Designing a nanobody against a Yersinia UTRA domain

A tyrosine near the end of a helix is the landmark of this site, offering both an aromatic ring to lean against and a hydroxyl for hydrogen bonding. It belongs to the target, a UTRA domain-containing protein from Yersinia alsatica, and lies beside a largely hydrophobic surface of helices and strands. The binder is a nanobody (VHH). Every structure and binding effect described here is predicted by a model, and none should be taken as an experimental result.

Target sequence (possibly one domain of the protein): MVRSDPYALISDLIEKNYGVKSKEVRQTITAVGVSPKIAKVLGVEPGSPALRIVRRYVDHNGETFVMTISIHPADRYACSIVLRPQS

Starting nanobody: EVQLVESGGGLVQPGGSLRLSCAASGSLSNIIVMAWYRQAPGKGRELVAGIFSGGKTNYADSVKGRFTISRDNAKNTLYLQMNSLRPEDTAVYYCAFVDLPLGLVDLEKYWGQGTLVTVSS

A model of the two together, with the target as the first chain:
């Protein structure tokens, strides 16, 4: 299972290298079939299953300063979340 | 495959102006930030200015009020307008793009070759 926490890495890089701190990252994940154009880029079959992940990096003024759209073939990526009843 | 090419450097008198350009070619998917760095002789590379894909900018304190970063999204071109130049602005200026390639989880950082700015009387 691949660890899927790239938003933390991007936020950390932005803060340390460019001085902008993210208040939150808003993530939307949807299942899609890969379009023919994107399939060529990713080396997969058109229509194959993938996760489309949209991340919006929001600053302390409530403004989105970065937005990313990723397409991850389902056999190359999993989104894993650990939920703990107590910390 | 991604290439960044800077232009616009040169020799200029103190108080003068220059406009740097950085043209990007190749496939970029999710630009996070586009930035100008500089490296003076014998010193480390330092951030001058950055512009995020959402339009937010930041500047080093030493250039704030004198330099303006901007971009032309239609041409994938980054600019740096440098006004009121000082001898301490003398450096090789580099553009850098940070991208999240489609289908990957790791960021990619691309650098240009650099363009020399000399501020001297």
């Amino acid at each position: 299972m691949v660890r899927s926490d790239p938003y933390a890495l991007i936020s950390d890089l932005i803060e340390k290298n460019y001085g902008v701190k993210s208040k939150e990252v808003r993530q939307t994940i949807t299942a899609v079939g890969v379009s023919p154009k994107i399939a060529k880029v990713l080396g997969v079959e058109p229509g194959s299953p993938a996760l489309r992940i949209v991340r919006r990096y929001v600053d302390h003024n409530g403004e989105t300063f970065v937005m990313t759209i990723s397409i991850h073939p389902a056999d190359r990526y999993a989104c894993s979340i650990v939920l703990r009843p107590q910390s | 495959e991604v290439q960044l090419v800077e232009s616009g450097g040169g020799l200029v008198q103190p108080g003068g102006s220059l406009r740097l350009s950085c043209a990007a070619s190749g496939s970029l998917s999710n630009i996070i930030v586009m930035a100008w760095y500089r490296q003076a002789p014998g010193k480390g590379r330092e951030l001058v200015a950055g512009i995020f894909s959402g339009g937010k900018t930041n500047y080093a304190d030493s250039v704030k009020g004198r330099f303006t970063i901007s971009r032309d999204n239609a041409k994938n071109t980054l600019y740096l307008q440098m006004n009121s130049l000082r001898p301490e602005d003398t450096a090789v200026y580099y553009c850098a793009f940070v991208d999240l390639p489609l289908g990957l989880v790791d960021l990619e950082k691309y650098w240009g070759q650099g363009t020399l700015v000399t501020v001297s009387s």

Residues are numbered sequentially along each chain, without an antibody numbering scheme. The landmark tyrosine is target Y18. At the start, the binder surrounds it with V33 of CDR1, F52 and N58 of CDR2, and the framework residues Y37 and L47. CDR1 and CDR2 also meet the target strand that runs from F65 to H72, while CDR3 reaches both that strand and the helix carrying target P6, I10 and L13.

Each round makes one change to the binder and compares the result with the running best. A change is carried forward only if it ranks higher.

Round 1. V98→Y, in CDR3, ranks about level with the starting design. The valine only grazes target Y18, whereas the longer tyrosine rests against target L13. Elsewhere, binder L102 loses its contacts with target I38 and I71, so a gain in one place may be offset in another. The starting design remains the running best.

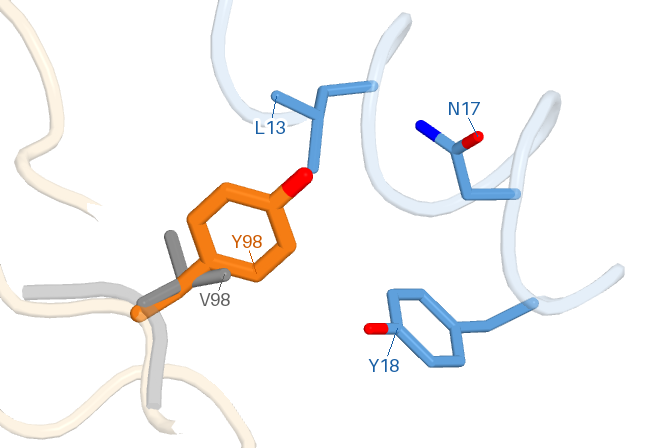
V98→Y beside target L13, N17 and Y18, with the old side chain in gray, the new one in orange and target residues in blue. These views use one predicted model apiece and draw its polar contacts as dashes; a bond that most other predictions lack is treated as absent in the text.

Round 2. F52→W, in CDR2, is predicted to diminish binding. The phenylalanine sits among target I14, Y18, V20, F65 and V66, bridging helix and strand. Tryptophan adds a contact with L13 and a hydrogen bond to Y18 but loses V20. The larger ring probably fits this hydrophobic hollow less well, despite the new hydrogen bond. F52 stays.

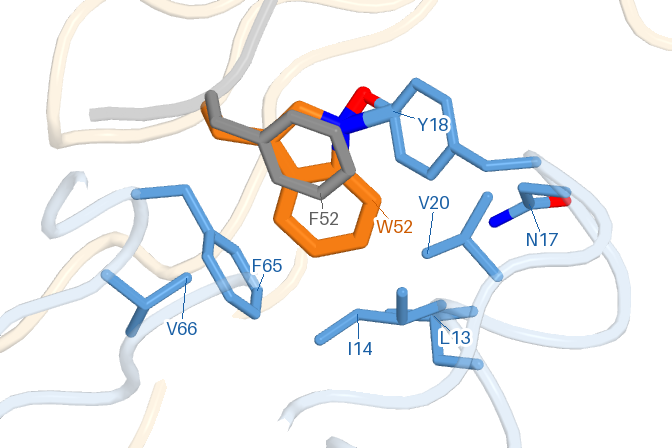
F52→W among target L13, I14, Y18, V20, F65 and V66.

Round 3. With K56→F, also in CDR2, the design ranks lower. Lysine does two jobs here: its hydrocarbon stem lies against target V20 and F65, and its positive tip forms a salt bridge with target D59. Phenylalanine keeps only the V20 contact. A hydrophobic ring seems a poor trade for that combination, and the change is dropped.

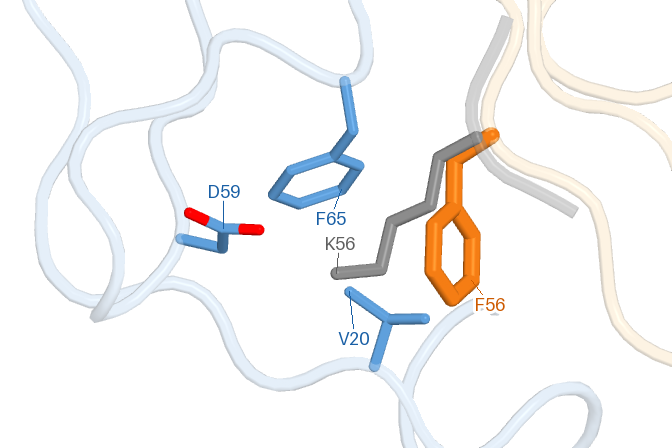
K56→F near target V20, D59 and F65.

Round 4. L102→G, in CDR3, is predicted to diminish binding sharply. The leucine nestles against target I38, S70 and I71. With glycine, the model cannot place the binder reliably, so there are no new contacts to interpret. Glycine removes the side chain and makes a loop more flexible, and either effect could cost CDR3 an anchor. L102 is retained.

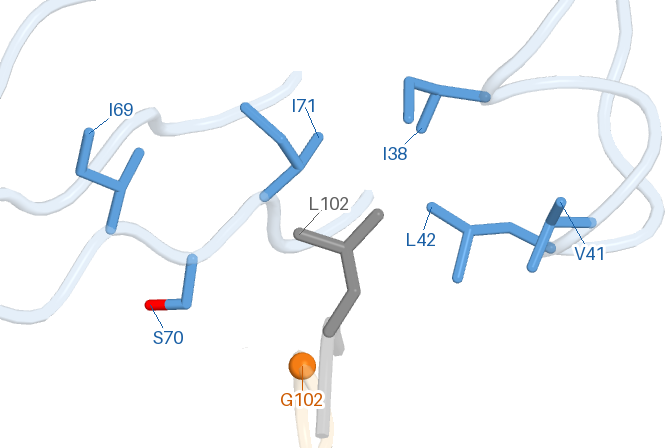
L102→G with target I38, V41, L42, S70 and I71.

Round 5. G54→L, in CDR2, is predicted to boost binding. Glycine contributes a backbone-to-backbone hydrogen bond with target F65. Leucine preserves that bond and lays its side chain over target T64, F65 and V66. The likely benefit is that more nonpolar surface is buried without disturbing the backbone pairing. The design with L54 becomes the running best.

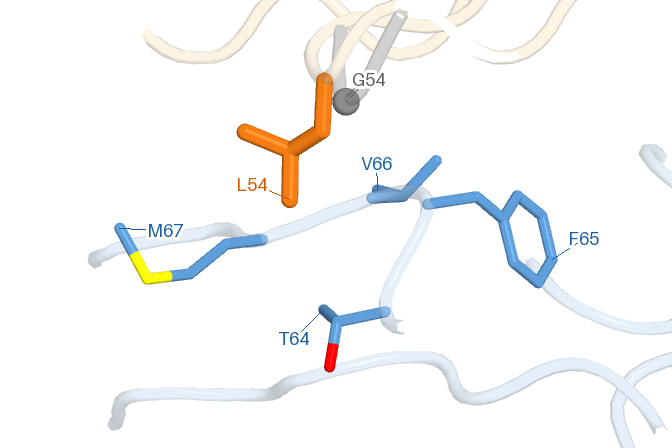
G54→L alongside target T64, F65, V66 and M67.

Round 6. Next door in CDR2, S53→Y ranks lower than the running best. The serine lightly brushes target F65, V66 and M67, while tyrosine manages only a faint contact with F65. Its ring finds no useful partner and may be hard to accommodate so close to the strand. Serine is kept.

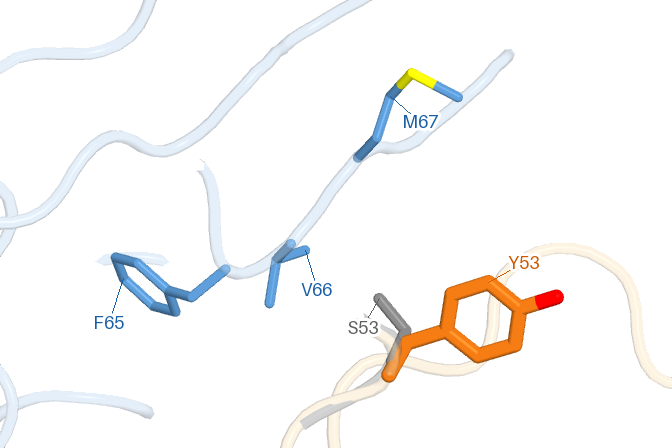
S53→Y next to target F65, V66 and M67.

Round 7. F52→M leaves predicted binding essentially unchanged. Methionine keeps the CDR2 phenylalanine's contacts with target I14, V20, F65 and V66 but gives up Y18. Meanwhile, binder N58 settles against Y18 and binder L107 reaches target L9. A flexible hydrophobic chain can apparently stand in for the ring, perhaps helped by those adjustments. With no clear gain, F52 remains.

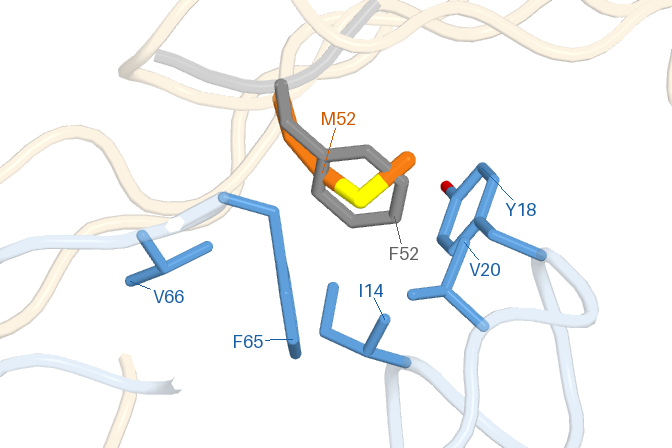
F52→M among target I14, Y18, V20, F65 and V66.

Round 8. L107→P, in CDR3, ranks higher. The leucine touches I10 and L13 on the target helix, and proline holds both while adding L9. Binder L100 also gains a contact with target I10. Proline is compact and restricts its own backbone, so it may steady the loop in a shape that suits the helix. P107 joins L54 in the running best.

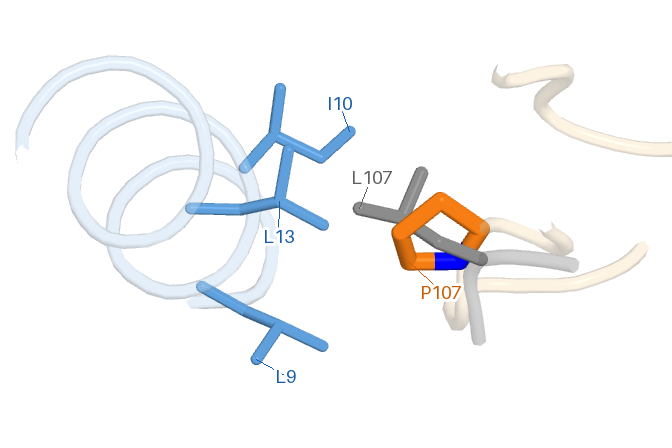
L107→P against target L9, I10 and L13.

Round 9. The model expects S53→R to diminish binding. In the current running best, this CDR2 serine forms a hydrogen bond with the backbone of target M67. Arginine loses the bond and makes only glancing contact with F65 and M67. Although it is rich in hydrogen bond donors, it is probably too long to serve a partner so near. The change is discarded.

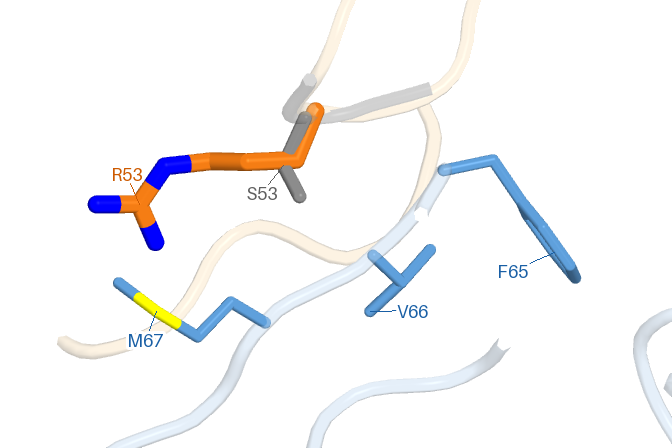
S53→R next to target F65, V66 and M67.

Round 10. L102→I ranks about the same as the running best. At this stage the CDR3 leucine contacts target I38, L42, S70 and I71, and isoleucine keeps only S70 and I71. Set beside the glycine result, this suggests that hydrophobic bulk matters more here than its exact shape or its reach to I38 and L42. Leucine stays.

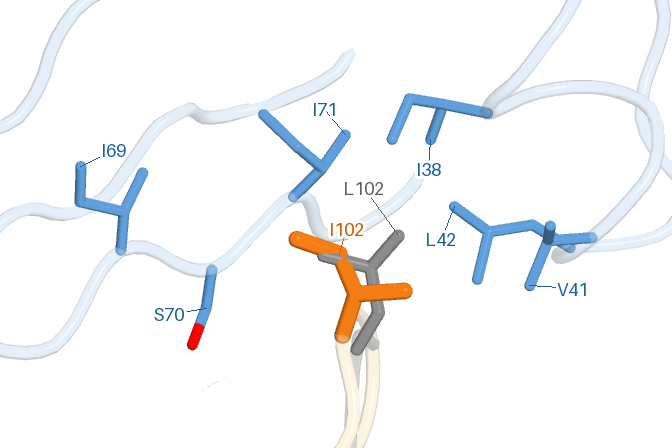
L102→I with target I38, L42, S70 and I71.

Round 11. V98→Y, now made with L54 and P107 in place, has no clear effect on predicted binding. The CDR3 valine already touches target L13 in this design. Tyrosine keeps L13 and adds target Y18, but binder L100 loses target I10. As in round 1, a local gain comes with a loss elsewhere in the loop, and the change is not adopted.

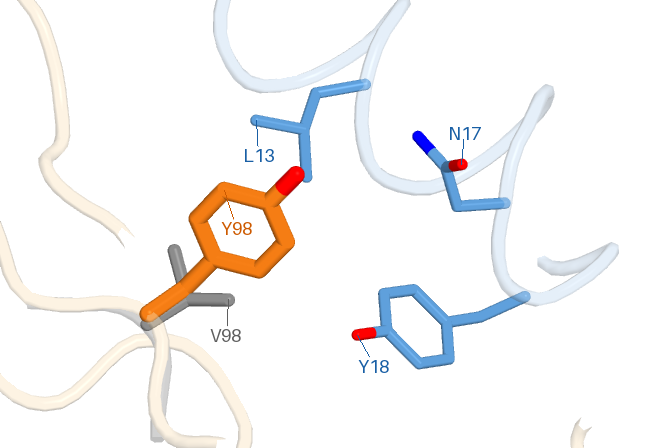
V98→Y beside target L13, N17 and Y18.

Round 12. K56→T, in CDR2, is predicted to diminish binding. Short, uncharged threonine gives up the salt bridge to target D59 and the contact with V20, and scarcely reaches F65. Threonine and phenylalanine differ greatly, yet both lose the charge pair and the close fit against F65, which points to these as the lysine's contribution. K56 is kept.

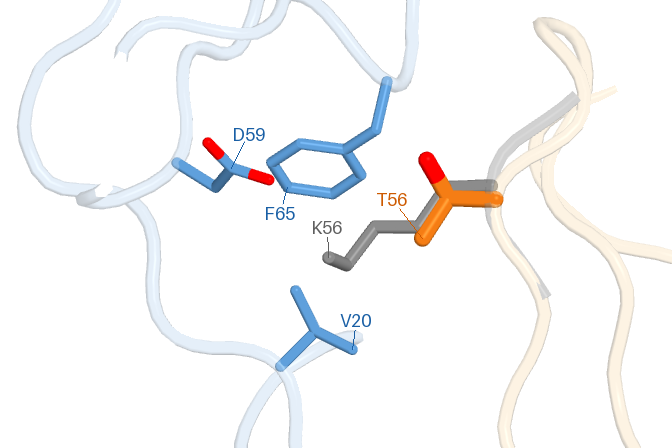
K56→T near target V20, D59 and F65.

Round 13. For V98→M, in CDR3, the ranking holds steady. Valine rests on target L13, while methionine only skims L13 and Y18. Since valine, tyrosine and methionine all fare alike, this position appears to contribute little that depends on side chain shape. The running best keeps its valine.

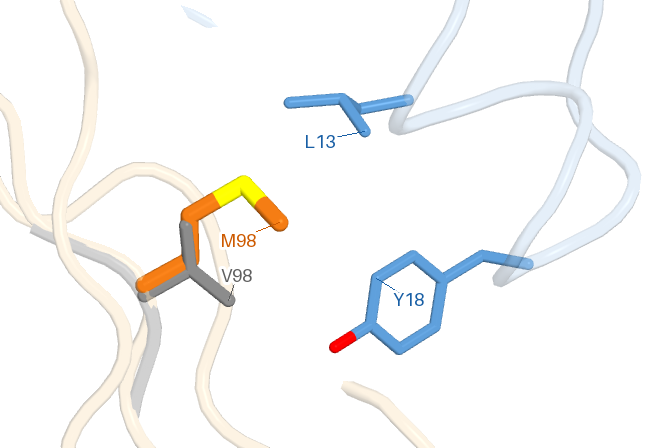
V98→M beside target L13 and Y18.

Round 14. L54→I, in CDR2, ranks lower. Both residues touch target T64, F65 and V66, and both make the backbone hydrogen bond with F65, so the contacts do not explain the difference. One possibility is that isoleucine, which branches right next to the backbone, sits less comfortably in this loop. L54 stays.

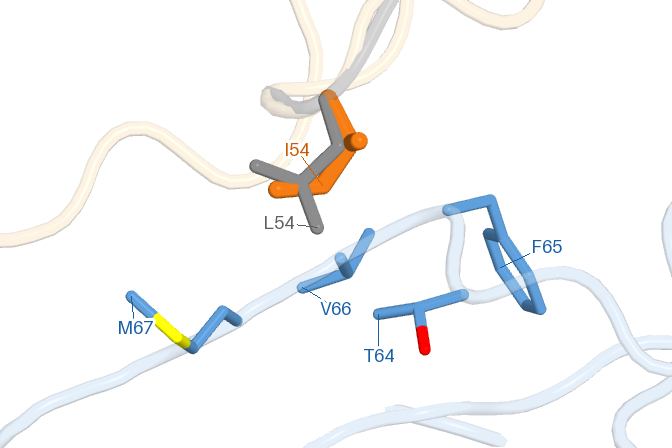
L54→I alongside target T64, F65 and V66.

Round 15. L54→R neither boosts nor diminishes predicted binding to any clear degree. Arginine matches the leucine's contacts with target T64, F65 and V66 and preserves the backbone bond, presumably using its hydrocarbon stem to cover the strand. Like leucine, and unlike isoleucine, it has no branch at its first side chain carbon, which may be what this position prefers. The running best is unchanged.

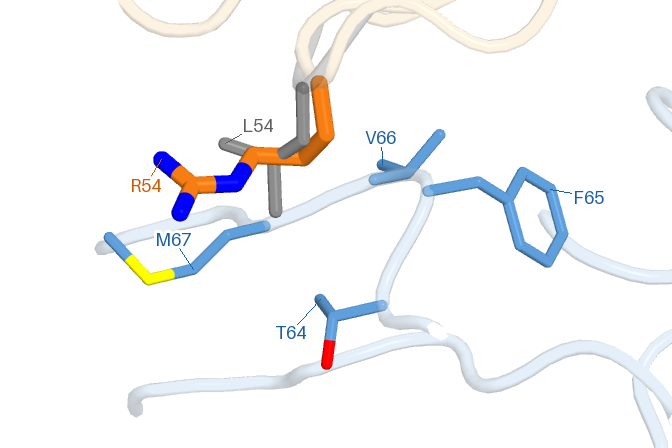
L54→R alongside target T64, F65 and V66.

Round 16. S53→M, in CDR2, is predicted to diminish binding. Methionine makes close contact with target V66 and M67, but the serine's hydrogen bond to the M67 backbone is gone. Aromatic, charged and now aliphatic replacements all rank below serine, suggesting that a small polar side chain suits this spot better than added bulk. S53 is retained.

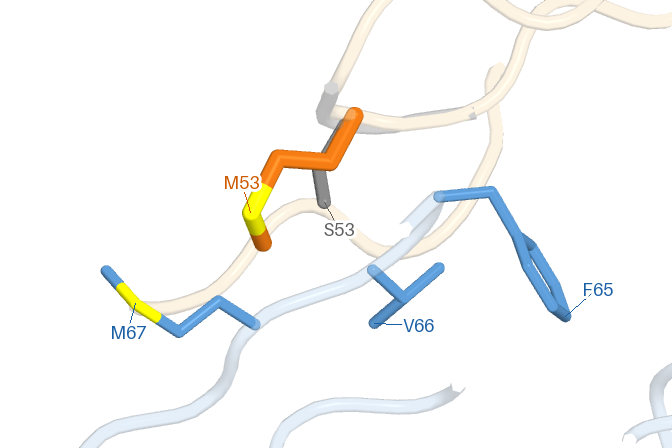
S53→M next to target F65, V66 and M67.

Round 17. With N58→I, in CDR2, the design ranks higher. Asparagine forms a hydrogen bond with the backbone of target Y18, and isoleucine replaces that bond with nonpolar contact against the same residue. A hydrogen bond that water can readily replace is often worth little, so covering the tyrosine may be the better use of this position. I58 is carried forward with L54 and P107.

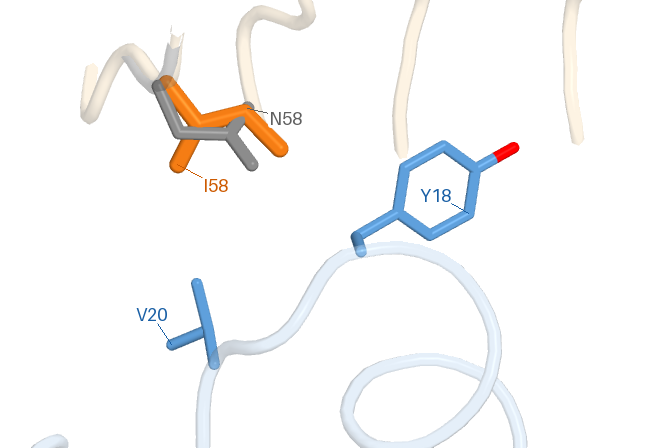
N58→I near target Y18 and V20.

Round 18. L100→W, in CDR3, ranks lower than the running best. Tryptophan keeps the leucine's contacts with target I10 and T68 and adds P6. Further along the loop, however, binder L102 loses target S70 and I71, and binder G103 loses its backbone hydrogen bond to target H72. The bulky ring seems to push CDR3 away from the strand, and the change is dropped.

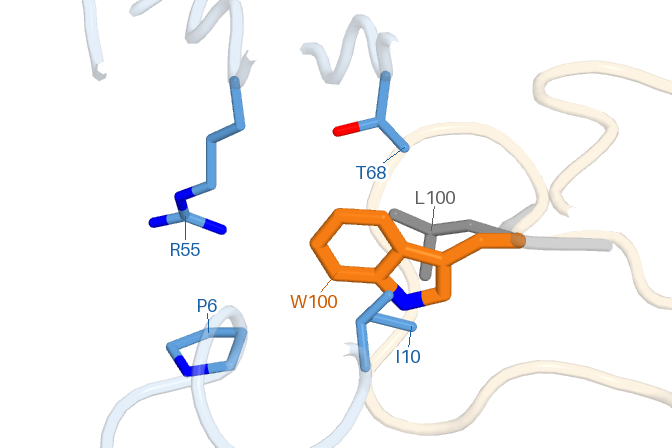
L100→W among target P6, I10, R55 and T68.

The best design overall is the one from round 17, carrying G54→L, L107→P and N58→I. It ranks far higher than the starting nanobody, and its interface is modelled with confidence.

Final nanobody: EVQLVESGGGLVQPGGSLRLSCAASGSLSNIIVMAWYRQAPGKGRELVAGIFSLGKTIYADSVKGRFTISRDNAKNTLYLQMNSLRPEDTAVYYCAFVDLPLGLVDPEKYWGQGTLVTVSS

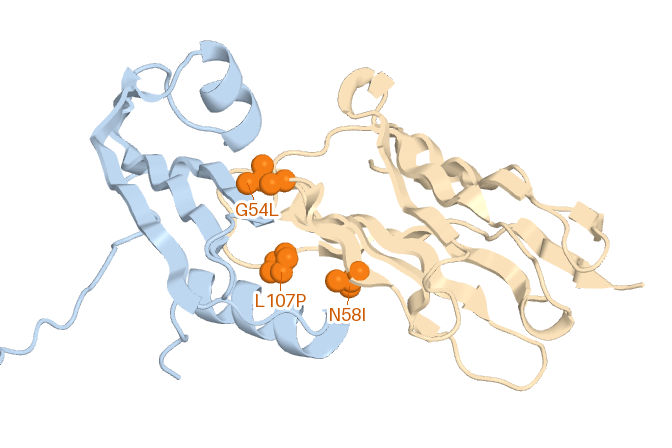
The whole final complex, with the target in pale blue, the binder in pale orange and the side chains that differ from the start as orange spheres.

What does this target want from a binder? Around target Y18, the predictions favor hydrophobic cover, with isoleucine at binder position 58 and phenylalanine or methionine at 52 to bridge helix and strand. Binder V33 and L47 also touch Y18, and binder Y37 forms a hydrogen bond with it, though none of these three is varied here.

Along the target strand, the predictions favor backbone hydrogen bonds with well-fitted side chains beside them. On the binder, that means a small serine at 53 to bond with target M67, leucine or arginine at 54 to cover target T64 to V66, and lysine at 56 to lie across target V20 and F65 and pair with D59. In CDR3, they favor a medium-sized aliphatic anchor at 102, leucine at 100, and proline at 107 against the target helix. Position 98 tolerates each residue tried.

The changes to avoid, by these predictions, are stripping the side chain from 102 above all, followed by tryptophan at 52 or 100, a large residue at 53, isoleucine at 54, and loss of the lysine at 56. Added contact is not enough in itself, and it seems to help most when the rest of the interface stays in place.